# Reading a nanobody's interface with FtsK

A glutamate juts from a helix of the DNA translocase FtsK of Francisella tularensis, a negative charge beside a stretch of strand rich in valine and alanine. This surface is the target for a 118-residue nanobody.

Target sequence: KQTVIPQAQIDETSSLLEKTLNDFNINAKVVAAYPGPLITRYEIDLARGTKVSKLTNISQDLARALSTTAVRVVEVIPGKPYVGLELPNP

Starting nanobody: QVQLVESGGGLVQPGGSLRLSCAASGFTLRYNRMTWVRQAPGKGPEWIAVIVGDGTESRTDSTKGRFTISRDNAKNTLYLQMTSLKPEDTALYYCAKIITPDDDDYYRGPGTQVTVSS

The two are predicted to dock like this:
């Protein structure tokens, strides 16, 4: 059986993601969070004109700022104008 | 724990308006994909409107722009503004917090009944 990631932690991570991305001059908003059994996916709306590669280039810095081992960038989500950030569940 | 409680339903005459509320607790509305769904007697559930964390909303064609989803992040409350109500809008209305990308799993409230009749 898997450990359920606490909702309070998902909310805290969502807030921290927006703040951290702003610190890297990436204007972004979390639009949804989807907890899964091993990872949690955060859907991110990037400001118009922002290159997704800017996000990919800082993925290790994001992992450090979020105190996690890795951040996976999902550059294209079919049917949605958003990018994804996937974080391992603790 | 995640909890959703709907209110604002009732009996209303055709052409009238209602604003439904969905008070959320145990999570922050602003970061989540939220929806209103209605279910009329003898019919399957019908998705009415969706709002995501940046405030972007979409609506089903069947309401032809008469219903507007919105939220108040400070109150952690979701709204459905309904206007020009018709008897076919009679249904149980509930809000839902979507927790999977394919919309297969969600938390919902018990719903609030809207009845449109003369």
């Amino acid at each position: 059986k898997q450990t359920v990631i606490p909702q309070a932690q998902i909310d805290e991570t969502s807030s921290l993601l927006e703040k951290t991305l702003n610190d890297f001059n990436i204007n972004a908003k979390v639009v949804a969070a989807y907890p899964g059994p091993l990872i949690t996916r955060y859907e991110i709306d990037l400001a118009r004109g922002t290159k997704v590669s800017k996000l990919t280039n800082i993925s290790q810095d994001l992992a450090r700022a979020l105190s996690t081992t890795a951040v996976r960038v999902v550059e294209v989500i079919p049917g949605k104008p958003y990018v994804g950030l996937e974080l391992p569940n603790p | 724990q995640v909890q959703l409680v709907e209110s604002g339903g009732g009996l209303v005459q055709p052409g009238g308006s209602l604003r439904l509320s969905c008070a959320a607790s145990g999570f922050t509305l602003r970061y989540n994909r939220m929806t209103w769904v209605r279910q009329a007697p003898g019919k399957g559930p019908e998705w009415i409107a969706v709002i995501v964390g940046d405030g972007t909303e979409s609506r089903t064609d069947s309401t032809k722009g008469r219903f507007t989803i919105s939220r108040d992040n400070a109150k952690n409350t979701l709204y459905l503004q309904m206007t020009s109500l018709k008897p076919e809008d009679t249904a149980l209305y509930y809000c839902a917090k979507i927790i999977t990308p394919d919309d297969d799993d969600y938390y919902r409230g018990p719903g609030t009944q809207v009845t449109v009749s003369s």

Every structure here, and every gain, loss or tie, is computed rather than measured. Each round tests a substitution on the baseline, the best design so far. Numbering runs sequentially along each chain, without an antibody scheme.

## Round 1

The starting nanobody has no reliable pose, so T100 in CDR3 has no assigned contacts. What does T100→H mean for binding?

Prediction: Decline. The variant also lacks a reliable pose, leaving the cause unknown. T100 stays.

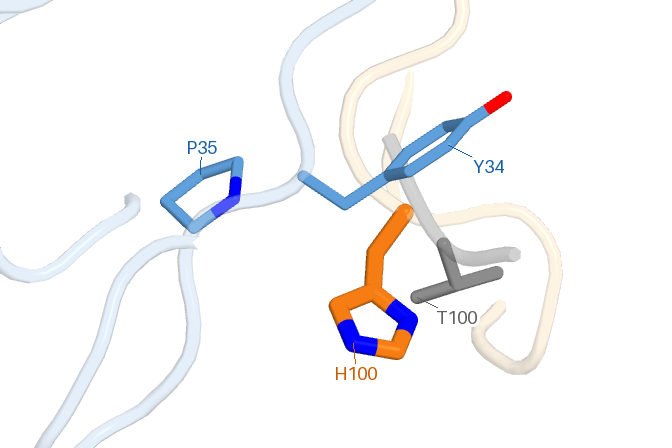
T100→H near target Y34 and P35, with the old side chain gray, the new one orange and target residues blue. In every panel, a dashed line is a polar contact in that particular model; only those that persist from model to model count as bonds in the text.

## Round 2

The partners of V52 in CDR2 are likewise unknown. How would V52→S change the interaction?

Prediction: It likely wouldn't change it. The binder's placement remains uncertain, and V52 is kept.

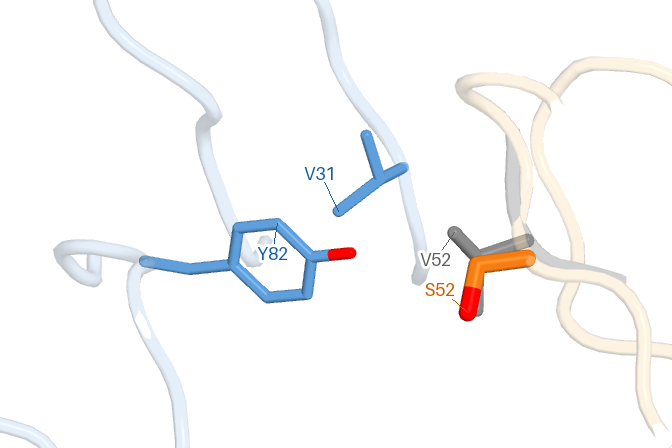
V52→S near target V31 and Y82.

## Round 3

I99 in CDR3 also has no defined partners. Would I99→M help or hurt?

Prediction: Neither, really. Exchanging these hydrophobic side chains leaves the pose unresolved, and the baseline stands.

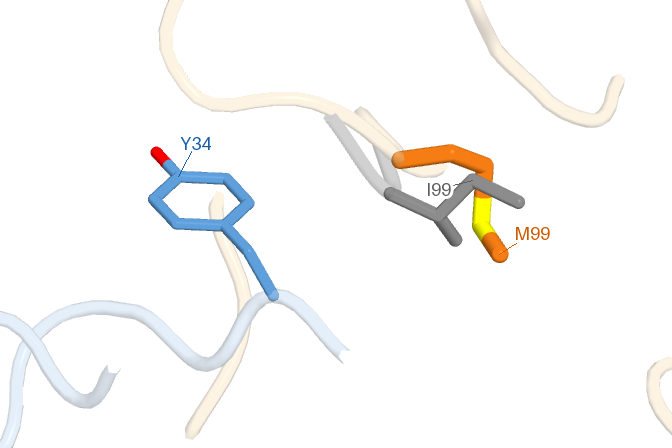
I99→M near target Y34.

## Round 4

G55 lies in CDR2, its contacts undefined. Does G55→V favour or disfavour binding?

Prediction: It strongly favours binding, and V55 is carried forward. A credible pose emerges, yet V55 makes no consistent contact with the target. Valine may act indirectly, by restricting a loop that glycine leaves flexible.

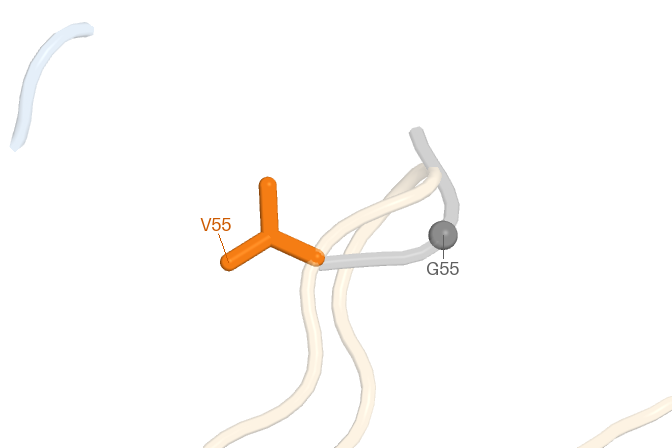
G55→V, with the earlier binder laid onto the variant's pose and no target residue close enough to draw.

## Round 5

F27 in CDR1 rests against Q7 on the target helix. If we make F27→V, do we lose affinity?

Prediction: No, affinity is roughly kept. V27 still meets Q7, and binder Y31 gains contact with target D11. A smaller hydrophobic group seems sufficient, but the baseline retains F27.

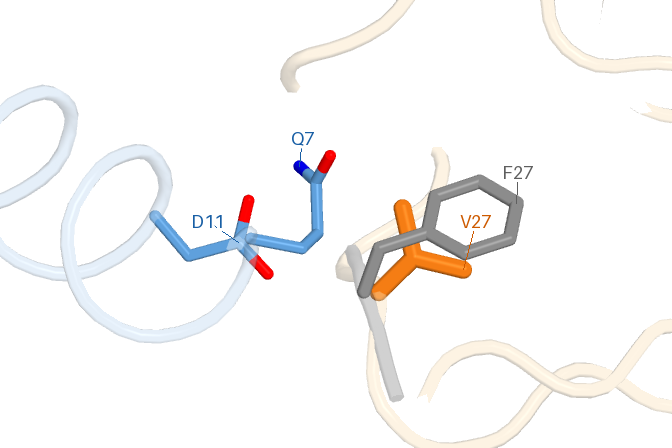
F27→V near target Q7 and D11.

## Round 6

Y31 in CDR1 nestles against target S14, S15 and V30, with backbone hydrogen bonds to A32 and A33. Is a colleague right to expect poorer binding from Y31→F?

Prediction: No, it binds more strongly, and F31 joins the baseline. It keeps those contacts and adds packing against target E18. Losing the hydroxyl probably lets the ring sit more comfortably between helix and strand.

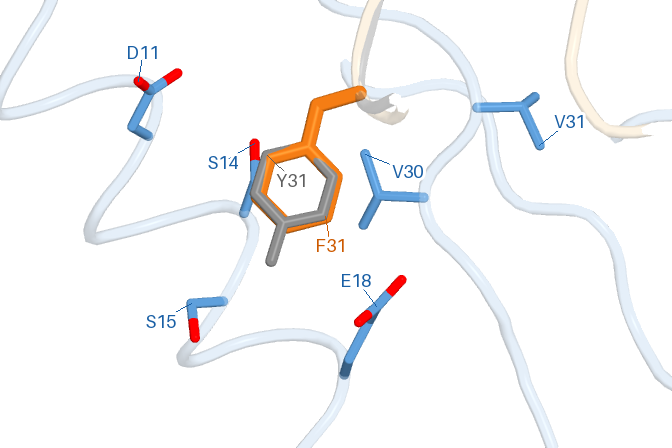
Y31→F among target S14, S15, E18 and V30.

## Round 7

In the current pose, binder T100 only grazes target Y34. What does T100→H mean for binding now?

Prediction: Decline. Histidine grazes Y34 too, so the contacts do not explain the loss. T100 stays.

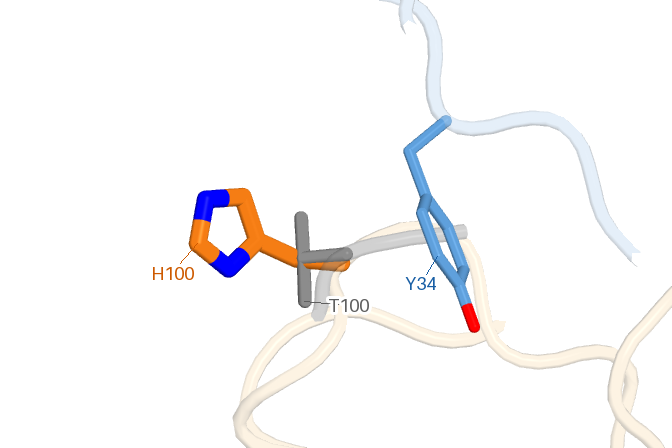
T100→H near target Y34.

## Round 8

R30 in CDR1 forms a salt bridge with target E18. How would R30→T change the interaction?

Prediction: It would weaken it greatly, so R30 stays. T30 merely brushes target V30 and V31. Short and uncharged, it cannot replace the bridge to E18, and a new bridge from binder D54 to target K29 apparently fails to compensate.

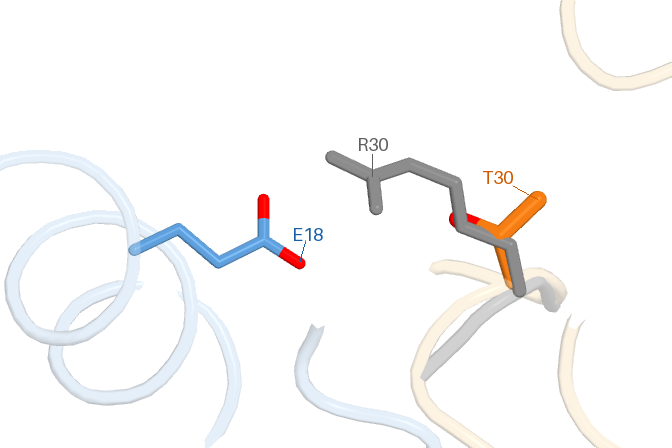
R30→T near target E18.

## Round 9

Binder F27 lies against target Q7. Would F27→K help or hurt?

Prediction: Hurt, severely. The variant has no dependable pose, and F27 remains. Since valine is tolerated, the likely problem is a charge at a hydrophobic position, more than the missing ring.

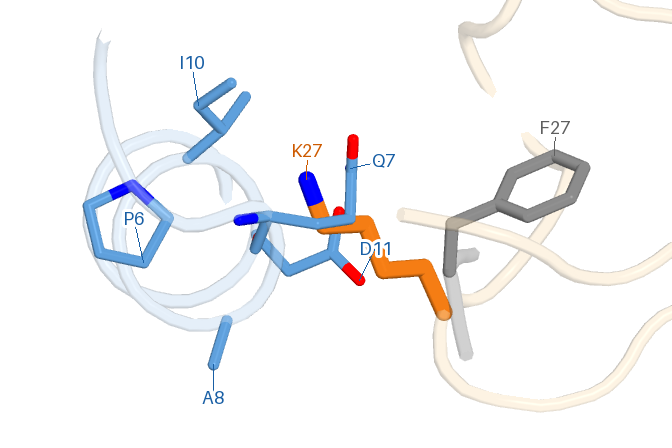
F27→K laid onto the earlier design's pose, near target Q7, I10 and D11.

## Round 10

R33 in CDR1 sits close to target K80, another positive charge. Does R33→F favour or disfavour binding?

Prediction: It strongly disfavours binding, and R33 is kept. The pose becomes uncertain despite the removal of an apparent repulsion. The contacts do not explain this, though arginine may support the loop's shape, or a rigid ring may fit poorly.

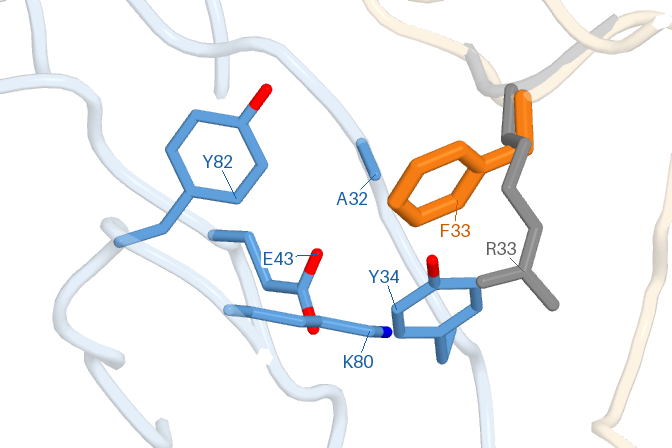
R33→F laid onto the earlier design's pose, near target Y34, E43, K80 and Y82.

## Round 11

G53 in CDR2 makes only glancing contact with target V31. If we make G53→I, do we lose affinity?

Prediction: Yes, affinity falls sharply, so G53 stays. I53 presses against target K29, V31 and D45, binder F31 reaches target D11, and binder P101 gains a backbone hydrogen bond to target K80. However, binder V2 leaves target Q7, and F31 loses its backbone bond to target A33. The added bulk probably shifts the nanobody out of a better alignment.

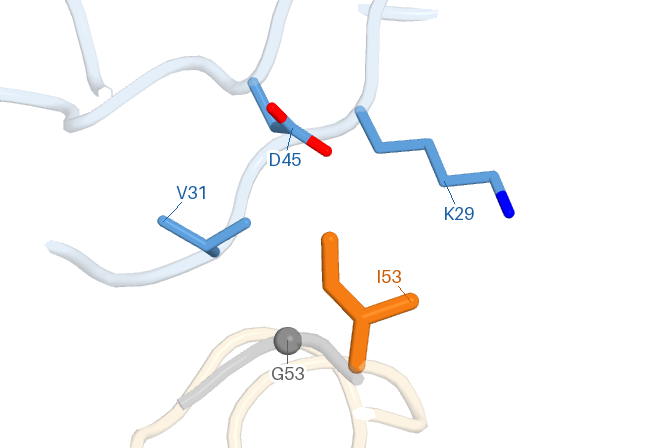
G53→I near target K29, V31 and D45.

## Round 12

Binder F31 contacts target S14, S15, E18 and V30 while its backbone pairs with A32 and A33. Is a colleague right to expect poorer binding from F31→T?

Prediction: Yes, far poorer. No trustworthy pose remains, perhaps because threonine is too small to span helix and strand. F31 is retained.

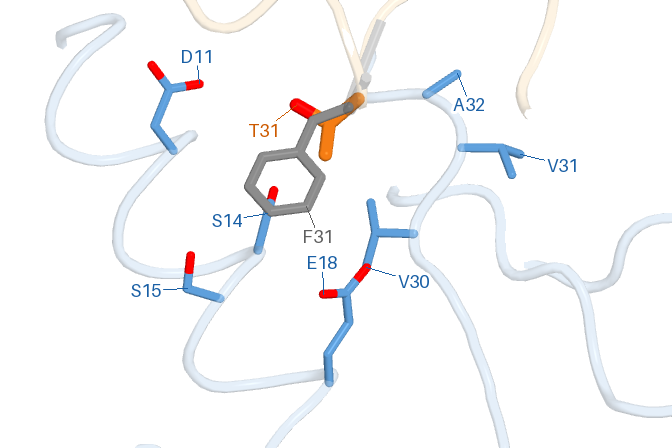
F31→T among target S14, S15, E18 and V30.

## Round 13

Binder T100 lightly touches target Y34. What does T100→M mean for binding?

Prediction: Decline. The loss is large, and T100 stays. M100 finds no lasting target contact. With histidine also unfavourable, compact threonine may be helping to shape CDR3.

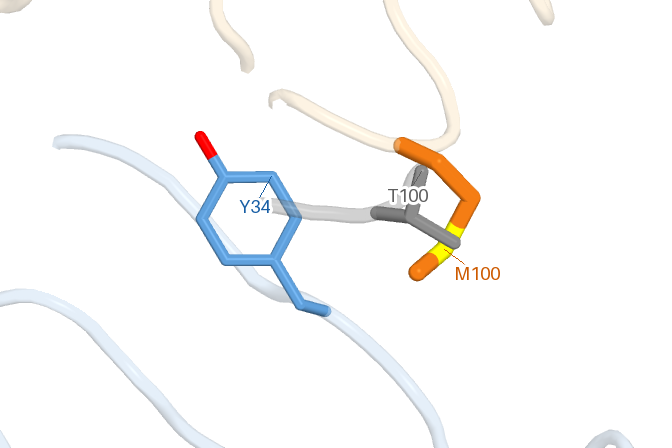
T100→M near target Y34.

## Round 14

The ring of binder F31 sits between the target's helix and its strand residue V30. How would F31→L change the interaction?

Prediction: It would weaken it greatly, and F31 remains. The nanobody can no longer be placed reliably. Hydrophobicity alone seems insufficient, as branched leucine lacks the ring's flatness and reach.

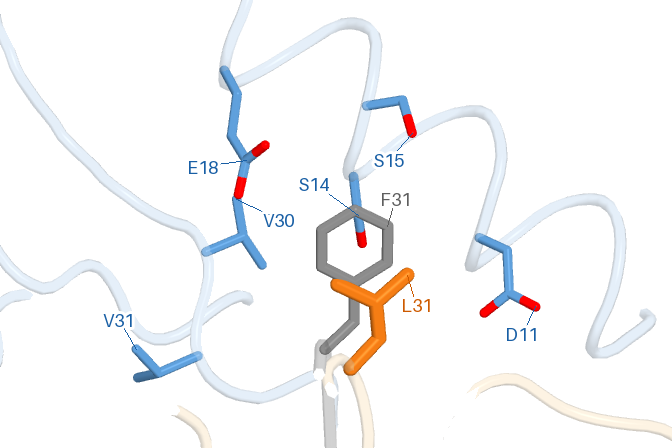
F31→L among target S14, S15, E18 and V30.

## Round 15

Binder F31 still meets target S14, S15, E18 and V30, and bonds to A32 and A33. Would F31→Q help or hurt?

Prediction: Hurt, so F31 stays. Q31 hydrogen-bonds to E18 and keeps V30 and A32, but loses the serines and A33. Binder N32 gains a backbone bond to target V31, binder R33 meets target Y34, and binder D54 nears the like-charged target D45. The bond to E18 may explain why glutamine costs less than threonine or leucine.

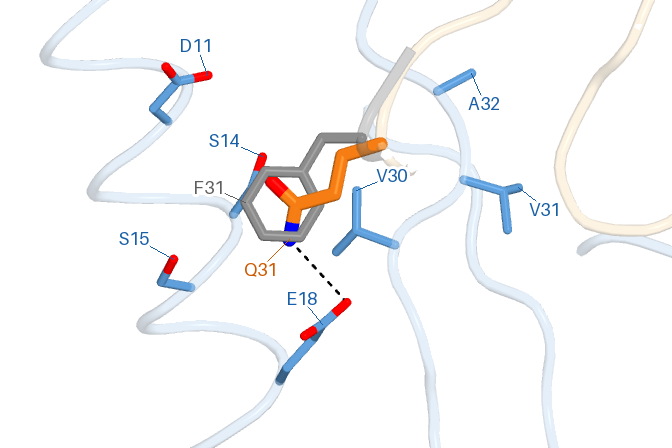
F31→Q near target E18, V30 and A32.

## Round 16

D105 in CDR3 has no regular partner on the target. Does D105→E favour or disfavour binding?

Prediction: It does neither. E105 keeps the charge and also finds no stable partner, which probably explains the tie. D105 is kept.

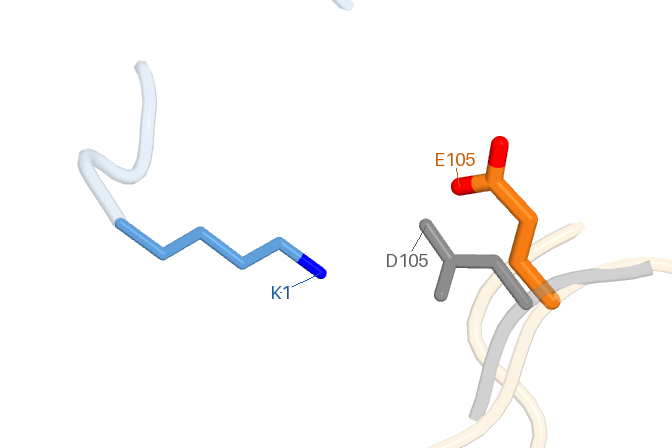
D105→E with target K1.

## Round 17

T28 in CDR1 hydrogen-bonds to target D11 through both backbone and side chain. If we make T28→I, do we lose affinity?

Prediction: No, we gain it, and I28 is carried forward. The backbone bond survives, packing against D11 replaces the side-chain bond, and binder D54 gains a salt bridge to target K29. These gains may outweigh a hydrogen bond for which water readily competes.

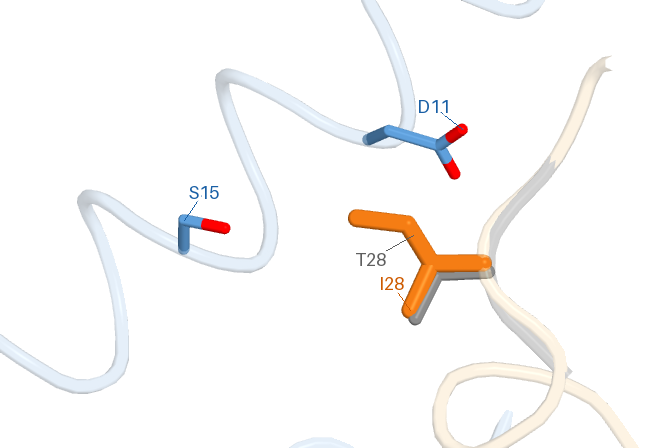
T28→I near target D11 and S15.

## What this target wants

The best design is G55→V + Y31→F + T28→I. Its interface is modelled with confidence, and it is predicted to bind far better than the start.

Final sequence: QVQLVESGGGLVQPGGSLRLSCAASGFILRFNRMTWVRQAPGKGPEWIAVIVGDVTESRTDSTKGRFTISRDNAKNTLYLQMTSLKPEDTALYYCAKIITPDDDDYYRGPGTQVTVSS

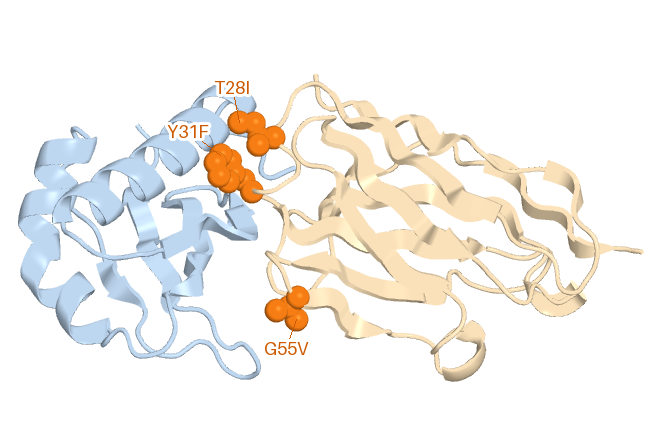
The final complex, with the target pale blue, the binder pale orange and side chains that differ from the start as orange spheres.

The predictions favour an interface led by the binder's CDR1. Phenylalanine is the best residue tried at 31, packing between helix and strand while its backbone pairs with target A32 and A33. Arginine at 30 complements target E18, isoleucine at 28 lies against target D11, and a hydrophobic residue at 27 covers target Q7.

Around this core, framework V2 and CDR3 K97 also meet target Q7. Binder V52 rests on target V31 and Y82, binder D54 pairs with target K29, and binder P101 sits against target Y34.

The predictions also favour binder V55, T100 and R33, although their contacts do not show why. They argue against lysine at 27, losing the salt bridge at 30, giving up the ring at 31, and replacing glycine at 53 with a bulky side chain, even one that adds contacts.